Mutations of a nanobody against an anti-sigma factor antagonist

The target is an anti-sigma factor antagonist from Bacteroidaceae: MEIKIENTGDRIVVSLIGRLDTITVGELEQQVLPLLKAGTDMLFDCNGLEYISSSGLRLILLAHKKLSASEGRLALSNVAPSIKSIFDMTGFTSLLNFE

The starting binder is a nanobody, numbered sequentially along its chain: EVQLQESGGGLVQAGGSLRLSCAASGSGPRIVWAGWYRQAPGKQREVVAVILEGNLHLYVDSVKGRFTISRDNAKNTVYLQMNSLKPEDTAVYYCNVITQNPYLTVEWGKGTLVTVSS

Co-folded model of the target and the binder:
């Protein structure tokens, strides 16, 4: 899995490329957690995201909860239909912000 | 395959309490996530609360402080404790569970009606 992080001044963009699973979720968590400061506007760009496991879903919801609780925001973009279907099936779509 | 049975719904006065239960039966993969959802007449189904692996809880803002999701792994049962009920909480409540083996699958219950009278 490849993770690219860009701070544009207004927003932190985290590009996810490959598989977000039990093997890779720890690396993403280590890079993202320090960035979950109060008021942070974060975007997960999912253009290259091919697969997500239950541990990956958990990390996304955890980041969403932390940012929402601290006057920040998490959004997701470019979610492929196969990945979006997982969010729809799990009922998580209405908890998350999509752009 | 996992089968779900909700119970605990009924008629209650505003300010009252109910506890919903969602019993999972059958031989299947480990349940990694569970949730409660509701659908009021004429509205779309909405999330109420979810409980994730590692005891991570999320609630919709309208129920925070009033509702508590929990689970009992020994009984394979997920609960929704609903306190300080309001007429706008009136809906059919559904539970679901998410299992993984090796792919994520979602199982839905049939629903239990909660009616809160003013």
């Amino acid at each position: 899995m490849e993770i690219k992080i860009e701070n544009t001044g207004d927003r932190i963009v985290v590009s996810l490329i490959g598989r977000l699973d039990t093997i890779t979720v720890g690396e993403l968590e280590q890079q993202v957690l320090p960035l979950l400061k109060a008021g942070t506007d974060m975007l997960f760009d999912c253009n290259g995201l091919e697969y997500i496991s239950s541990s990956g879903l958990r990390l996304i919801l955890l980041a969403h909860k932390k940012l929402s609780a601290s006057e920040g925001r998490l959004a997701l973009s470019n979610v492929a239909p196969s990945i979006k279907s997982i969010f729809d099936m799990t009922g998580f779509t209405s908890l998350l912000n999509f752009e | 395959e996992v089968q779900l049975q909700e119970s605990g719904g009924g008629l209650v006065q505003a300010g009252g309490s109910l506890r919903l239960s969602c019993a999972a039966s059958g031989s299947g993969p480990r349940i990694v996530w569970a949730g409660w959802y509701r659908q009021a007449p004429g509205k779309q189904r909405e999330v109420v609360a979810v409980i994730l692996e590692g005891n991570l809880h999320l609630y919709v803002d309208s129920v925070k402080g009033r509702f508590t999701i929990s689970r009992d792994n020994a009984k394979n049962t997920v609960y929704l404790q609903m306190n300080s009920l309001k007429p706008e909480d009136t809906a059919v409540y559904y539970c679901n569970v998410i299992t993984q083996n090796p792919y994520l699958t979602v199982e839905w219950g049939k629903g239990t009606l909660v009616t809160v009278s003013s």

All structures and binding effects described here are computed rather than measured.

1. The first candidate puts isoleucine in place of binder Leu52, which rests against target Arg58 and Leu61, and arginine in place of binder Leu58, which touches target Lys65. Predicted affinity decreases sharply relative to the starting design, which remains the reference, the best design so far. No reliable pose emerges. A positive charge beside target Lys65 may be unfavorable, but the two mutations cannot be separated.

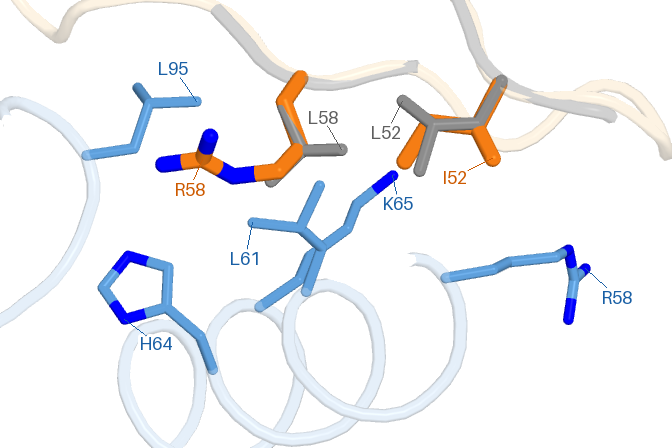
Binder Ile52 and Arg58 laid onto the earlier pose near target Arg58, Leu61 and Lys65, with old side chains gray, new ones orange and target residues blue. In every panel, a dashed line is a polar contact in that particular model; only those that persist from model to model count as bonds in the text.

2. Isoleucine goes in place of Val32, a CDR1 residue that grazes target Ser54. The model expects binding to hold, and the reference stands. Isoleucine lies more fully against that serine, but extra carbon beside a small polar residue apparently adds little.

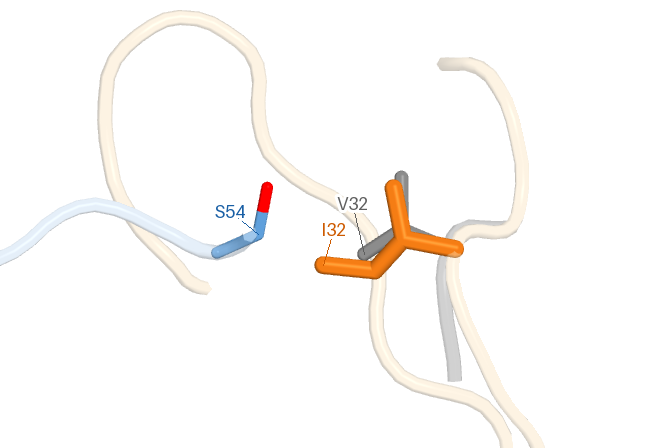
Isoleucine in place of binder Val32, beside target Ser54.

3. The binder takes arginine in place of framework Asn96, which just reaches target Thr90. The target is predicted to be engaged worse than by the reference. Arginine lies against target Met89 and hydrogen-bonds to its backbone, but binder Trp33 loses target Ser54, Leu57 and Phe92. The new polar bonding probably fails to repay this disturbed packing.

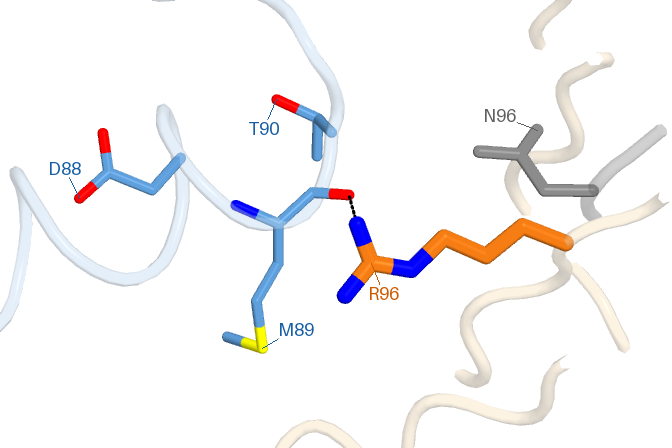
Arginine in place of binder Asn96, with target Asp88, Met89 and Thr90.

4. In CDR2, glutamine goes in place of Glu53, whose backbone hydrogen-bonds to target Arg58, and tyrosine in place of Gly54, which skims that arginine. In CDR3, isoleucine replaces Val106, a neighbor of target Met89. The modelled interface is plausibly as stable as before, and none is kept. The backbone bond and methionine contact persist, while tyrosine leans on the arginine with no evident net benefit.

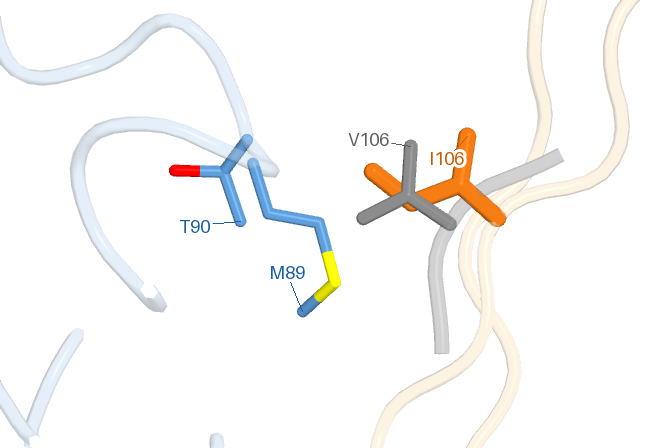
Isoleucine in place of binder Val106, with target Met89 and Thr90.

5. This candidate has tyrosine in place of CDR2 Leu56, which meets target Leu62, and alanine in place of binder Leu58, next to target Lys65. Its predicted grip is much looser than before, and its placement is uncertain. Enlarging one leucine while shortening the other may spoil the fit against the target helix.

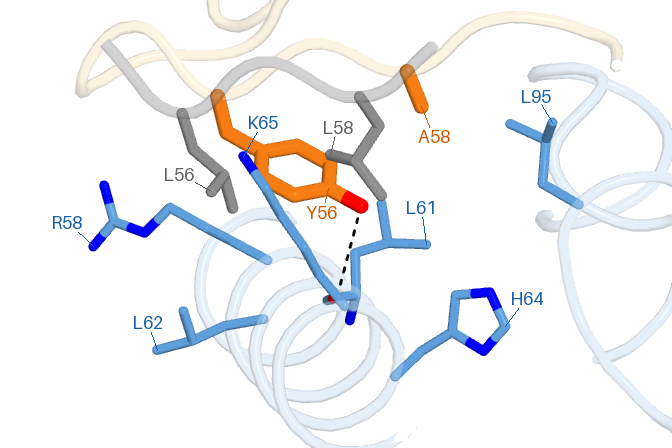
Tyrosine and alanine in place of binder Leu56 and Leu58, near target Leu61, Leu62 and Lys65.

6. Phenylalanine goes in place of CDR3 Ile98, which sits against target Thr90. Predicted affinity increases, and this candidate becomes the reference. The ring spans target Met89 and Thr90, while binder Leu104 shifts from target Ser54 to Met89. A broader nonpolar face likely covers the methionine and the threonine's methyl group more effectively.

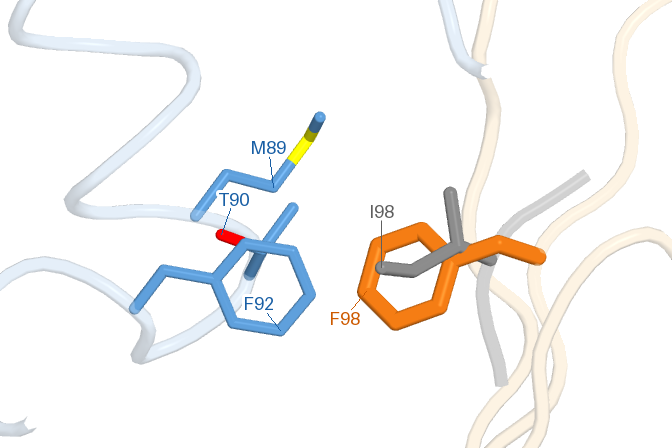
Phenylalanine in place of binder Ile98, with target Met89, Thr90 and Phe92.

7. Asparagine goes in place of the binder's new Phe98, which covers target Met89 and Thr90. The model expects binding to fall. Asparagine trades those contacts for a hydrogen bond to target Ser54, and binder Gln100 loses its bond to target Tyr51. An amide must shed water to bond here, so it probably gains less than a buried ring.

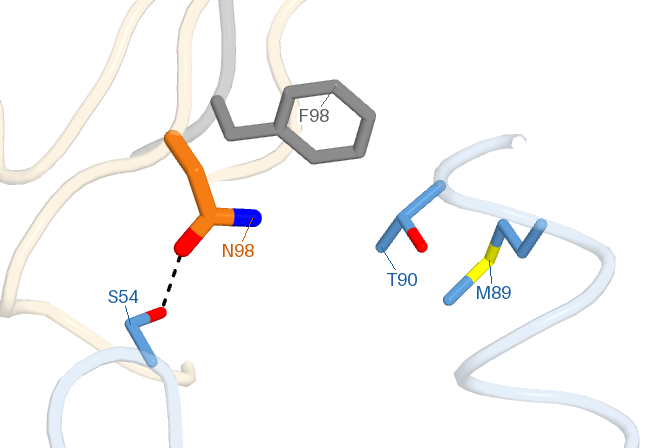
Asparagine in place of binder Phe98, with target Ser54, Met89 and Thr90.

8. The binder receives proline in place of CDR2 Leu52, which touches target Arg58 and Leu61. With proline present, predicted engagement is worse than for the reference. The arginine contact survives, but the leucine contact does not. Proline's shorter reach and constrained backbone may both contribute.

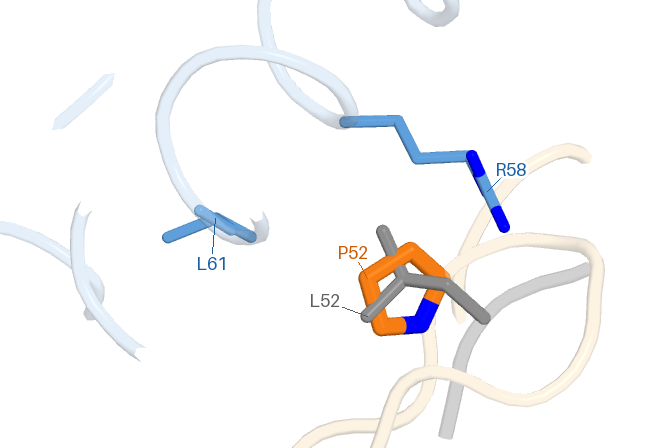
Proline in place of binder Leu52, with target Arg58 and Leu61.

9. Tryptophan goes in place of binder Leu56, which lies on target Leu61 and Leu62, and serine in place of CDR3 Leu104, which touches target Met89. The modelled interface is plausibly far less stable. Tryptophan meets target Arg58 instead of the leucines, serine finds no lasting partner, and binder Val106 also leaves the methionine. Lost hydrophobic packing in both loops is a likely cause.

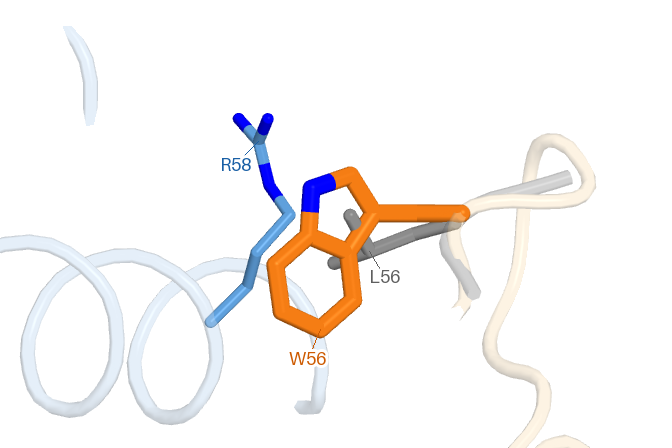
Tryptophan in place of binder Leu56 near target Arg58, with the old binder laid onto the new pose.

10. This candidate carries leucine in place of both Val32, which in the reference contacts target Ser54, and CDR2 Tyr59, which brushes target Leu95. Its computed grip is looser than before. Binder Leu32 keeps the serine contact, while Leu59 has no consistent partner on the target. These small differences do not explain the decline.

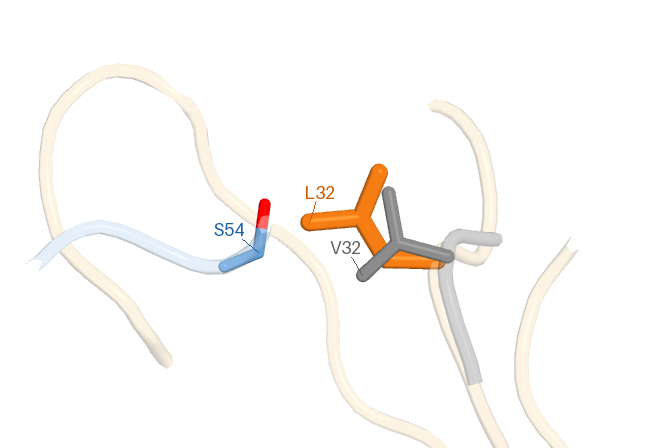
Leucine in place of binder Val32, beside target Ser54.

11. Leucine goes in place of binder Glu53, backbone-bonded to target Arg58, and asparagine in place of binder Phe98, which rests on target Met89 and Thr90. Predicted affinity decreases relative to the reference. The backbone bond persists, and asparagine again bonds to target Ser54 while binder Gln100 loses hydrogen bonds. Candidate 7 suggests that the asparagine alone could account for the drop.

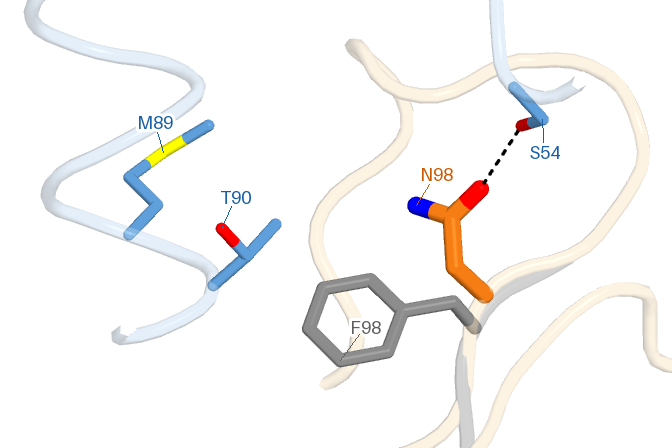
Asparagine in place of binder Phe98, near target Ser54, Met89 and Thr90.

12. The next mutation is arginine in place of binder Leu56, the partner of target Leu61 and Leu62. The model expects binding to fall steeply and offers no dependable pose. As a lone mutation, this implicates position 56 directly. A charged group probably suits the two leucines poorly, especially with the positive target residues Arg58 and Lys65 nearby.

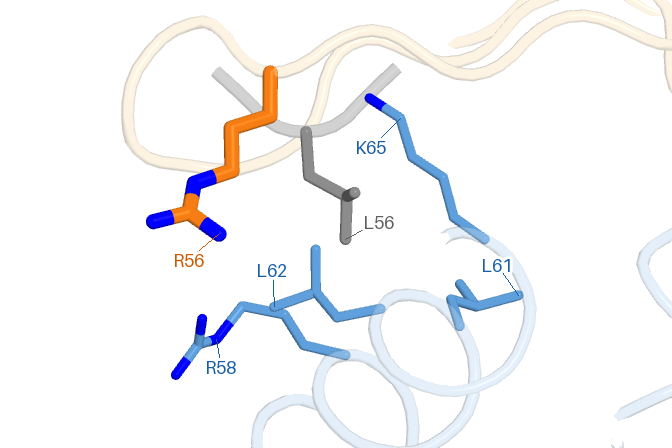
Arginine in place of binder Leu56, with target Arg58, Leu61, Leu62 and Lys65.

13. The binder takes tyrosine in place of Leu58, now against target Leu61, tyrosine in place of Phe98, against target Met89 and Thr90, and isoleucine in place of Leu104, also against that methionine. The target is predicted to be engaged far worse than by the reference. No trustworthy pose results. Crowding or a buried hydroxyl is possible, but no single mutation can be blamed.

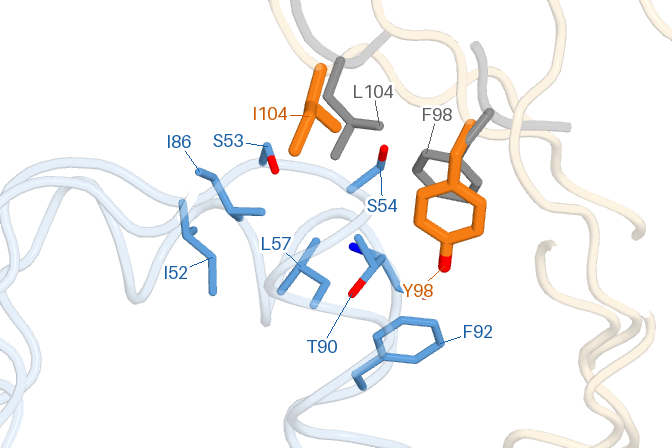
Isoleucine and tyrosine in place of binder Leu104 and Phe98, near target Ser54, Ile86, Thr90 and Phe92.

14. Tyrosine goes in place of binder Leu52, which contacts target Arg58 and Leu61, and proline in place of binder Gly54, which grazes that arginine. Leucine also replaces binder Phe98, over target Met89 and Thr90. The computed interface is plausibly as stable as before, so the reference stays. Tyrosine keeps the arginine contact, leucine keeps the threonine, and proline makes no steady contact. New packing by binder Trp33 on target Leu61 and binder Val50 on target Leu95 may offset the losses.

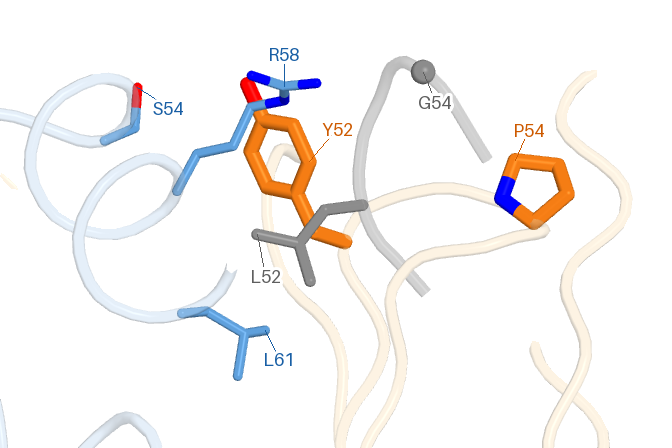
Tyrosine and proline in place of binder Leu52 and Gly54, with target Ser54, Arg58 and Leu61.

15. This candidate has alanine in place of Gly54, at the fringe of target Arg58, and tyrosine in place of Leu104, against target Met89. Its predicted grip is looser than before. Alanine has no regular partner, while tyrosine settles on target Ser54 and bonds to its backbone. Binder Trp33 loses that serine and binder Glu53 loses its backbone bond to the arginine, changes that may outweigh the gain.

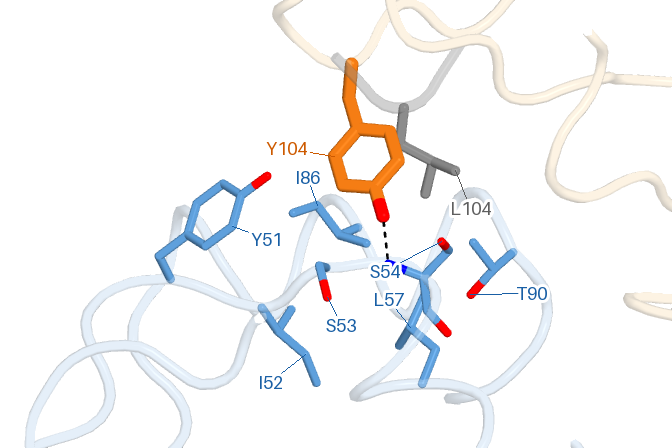
Tyrosine in place of binder Leu104, near target Tyr51, Ser54, Leu57 and Ile86.

16. Asparagine goes in place of CDR1 Ile31 and isoleucine in place of CDR3 Asn101; neither original residue touches the target consistently. Predicted affinity increases, and both join Phe98 in the new reference. Binder Ile101 reaches target Ser54, and binder Trp33 and Glu53 settle against target Arg58. The added packing may explain the gain, though binder Asn31, still without steady contact, could help indirectly.

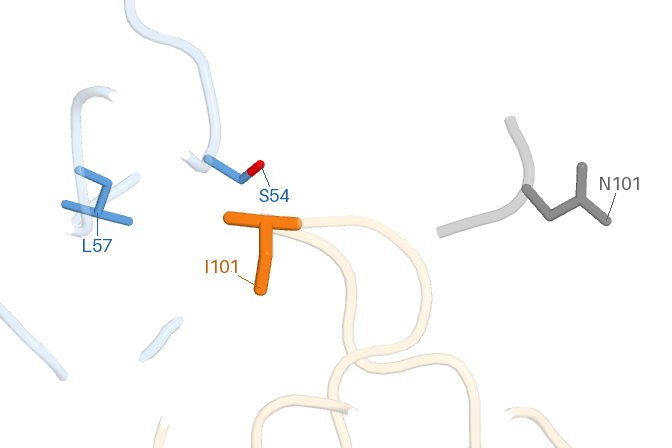
Isoleucine in place of binder Asn101 near target Ser54 and Leu57, with the old binder laid onto the new pose.

17. Valine goes in place of CDR1 Trp33, which contacts target Ser54, Leu57, Arg58 and Phe92. The model expects binding to fall greatly. Valine only skims the serine and phenylalanine. Its short branch presumably cannot fill the space through which the broad indole ring links two helical stretches of the target.

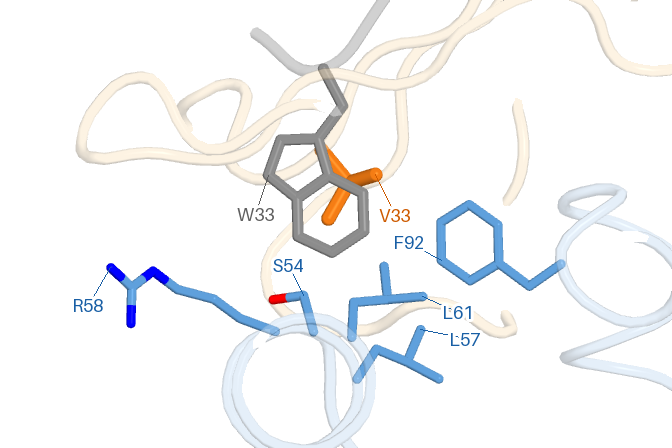
Valine in place of binder Trp33, with target Ser54, Leu57, Arg58, Leu61 and Phe92.

18. In CDR1, lysine goes in place of Arg30 and methionine in place of Ala34, both lacking steady target contact. In CDR3, alanine replaces Pro102, which touches target Ile86. The target is predicted to be engaged better, and all three enter the reference. Lysine and methionine remain off the interface, and alanine just brushes target Tyr51 and Ile52. Binder Leu56 gains target Leu61 and Lys65, and binder Ile101 gains target Thr90. This suggests an indirect adjustment of the loops, which cannot be assigned to one mutation.

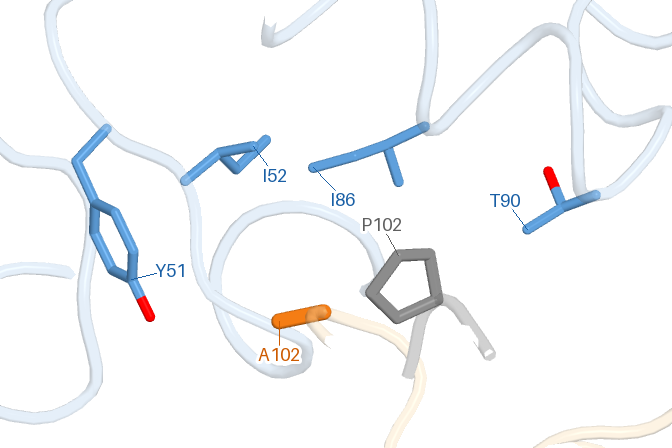
Alanine in place of binder Pro102, with target Tyr51, Ile52, Ile86 and Thr90.

19. The binder takes serine in place of Glu53, which holds target Arg58 through packing, a backbone bond and a salt bridge, and tryptophan in place of Leu56, which touches target Arg58, Leu61, Leu62 and Lys65. The modelled interface is plausibly much less stable. Tryptophan keeps the same partners, but serine scarcely reaches the arginine, and binder His57 loses a hydrogen bond to target Lys65. Lost charge pairing and added bulk may both matter.

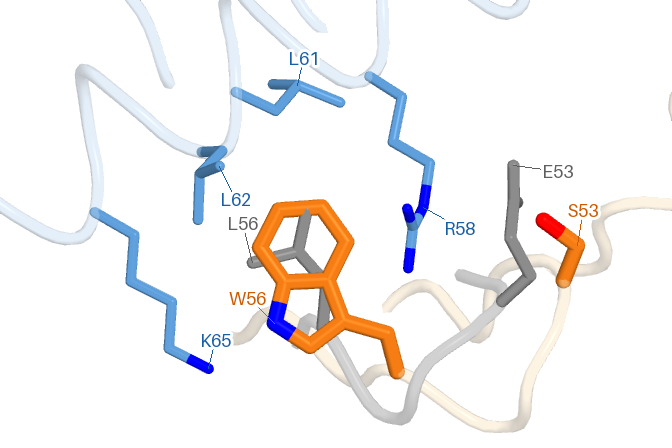
Serine and tryptophan in place of binder Glu53 and Leu56, with target Arg58, Leu61, Leu62 and Lys65.

The best design overall is candidate 18, which carries Lys30, Asn31, Met34, Phe98, Ile101 and Ala102 and is predicted to bind far better than the start, with a confidently modelled interface: EVQLQESGGGLVQAGGSLRLSCAASGSGPKNVWMGWYRQAPGKQREVVAVILEGNLHLYVDSVKGRFTISRDNAKNTVYLQMNSLKPEDTAVYYCNVFTQIAYLTVEWGKGTLVTVSS

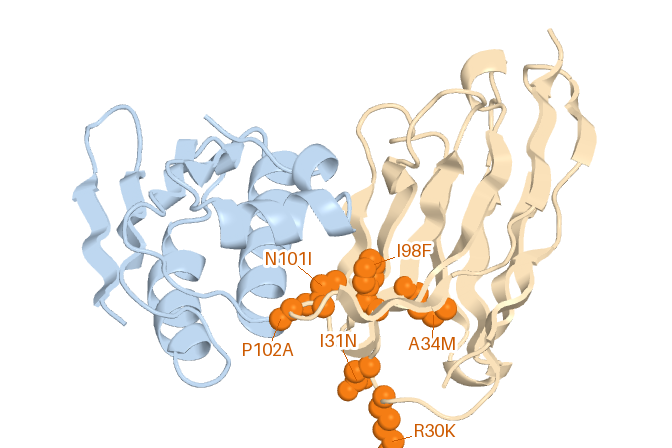
The whole final complex, with the target pale blue, the binder pale orange and side chains that differ from the start as orange spheres.

For this target, the predictions favor a largely nonpolar binding face with a few polar anchors. Binder Trp33 supplies a broad ring over target Leu57 and Phe92, and binder Leu56 a medium aliphatic chain against target Leu61 and Leu62, flanked by binder Leu52 and Leu58. Around target Met89 and Thr90, the favored CDR3 residues are hydrophobic: Phe98, Ile101 and Leu104, although only the phenylalanine is tested alone. Binder Val47 and Val50 cover target Leu95 and Phe92.

Among the polar anchors, binder Glu53 pairs with target Arg58, binder His57 bonds to target Lys65, and binder Tyr37 bonds to the backbone of target Thr90. The need for an acid at binder position 53 is uncertain, since glutamine is tolerated in one earlier combination. On the binder, the predictions disfavor a small residue at 33, proline at 52, arginine at 56 or 96, and asparagine at 98. Aromatics at 56 and replacements at 58 or 104 also fare poorly, though always alongside other mutations. Above all, they discourage giving up hydrophobic packing for a new hydrogen bond.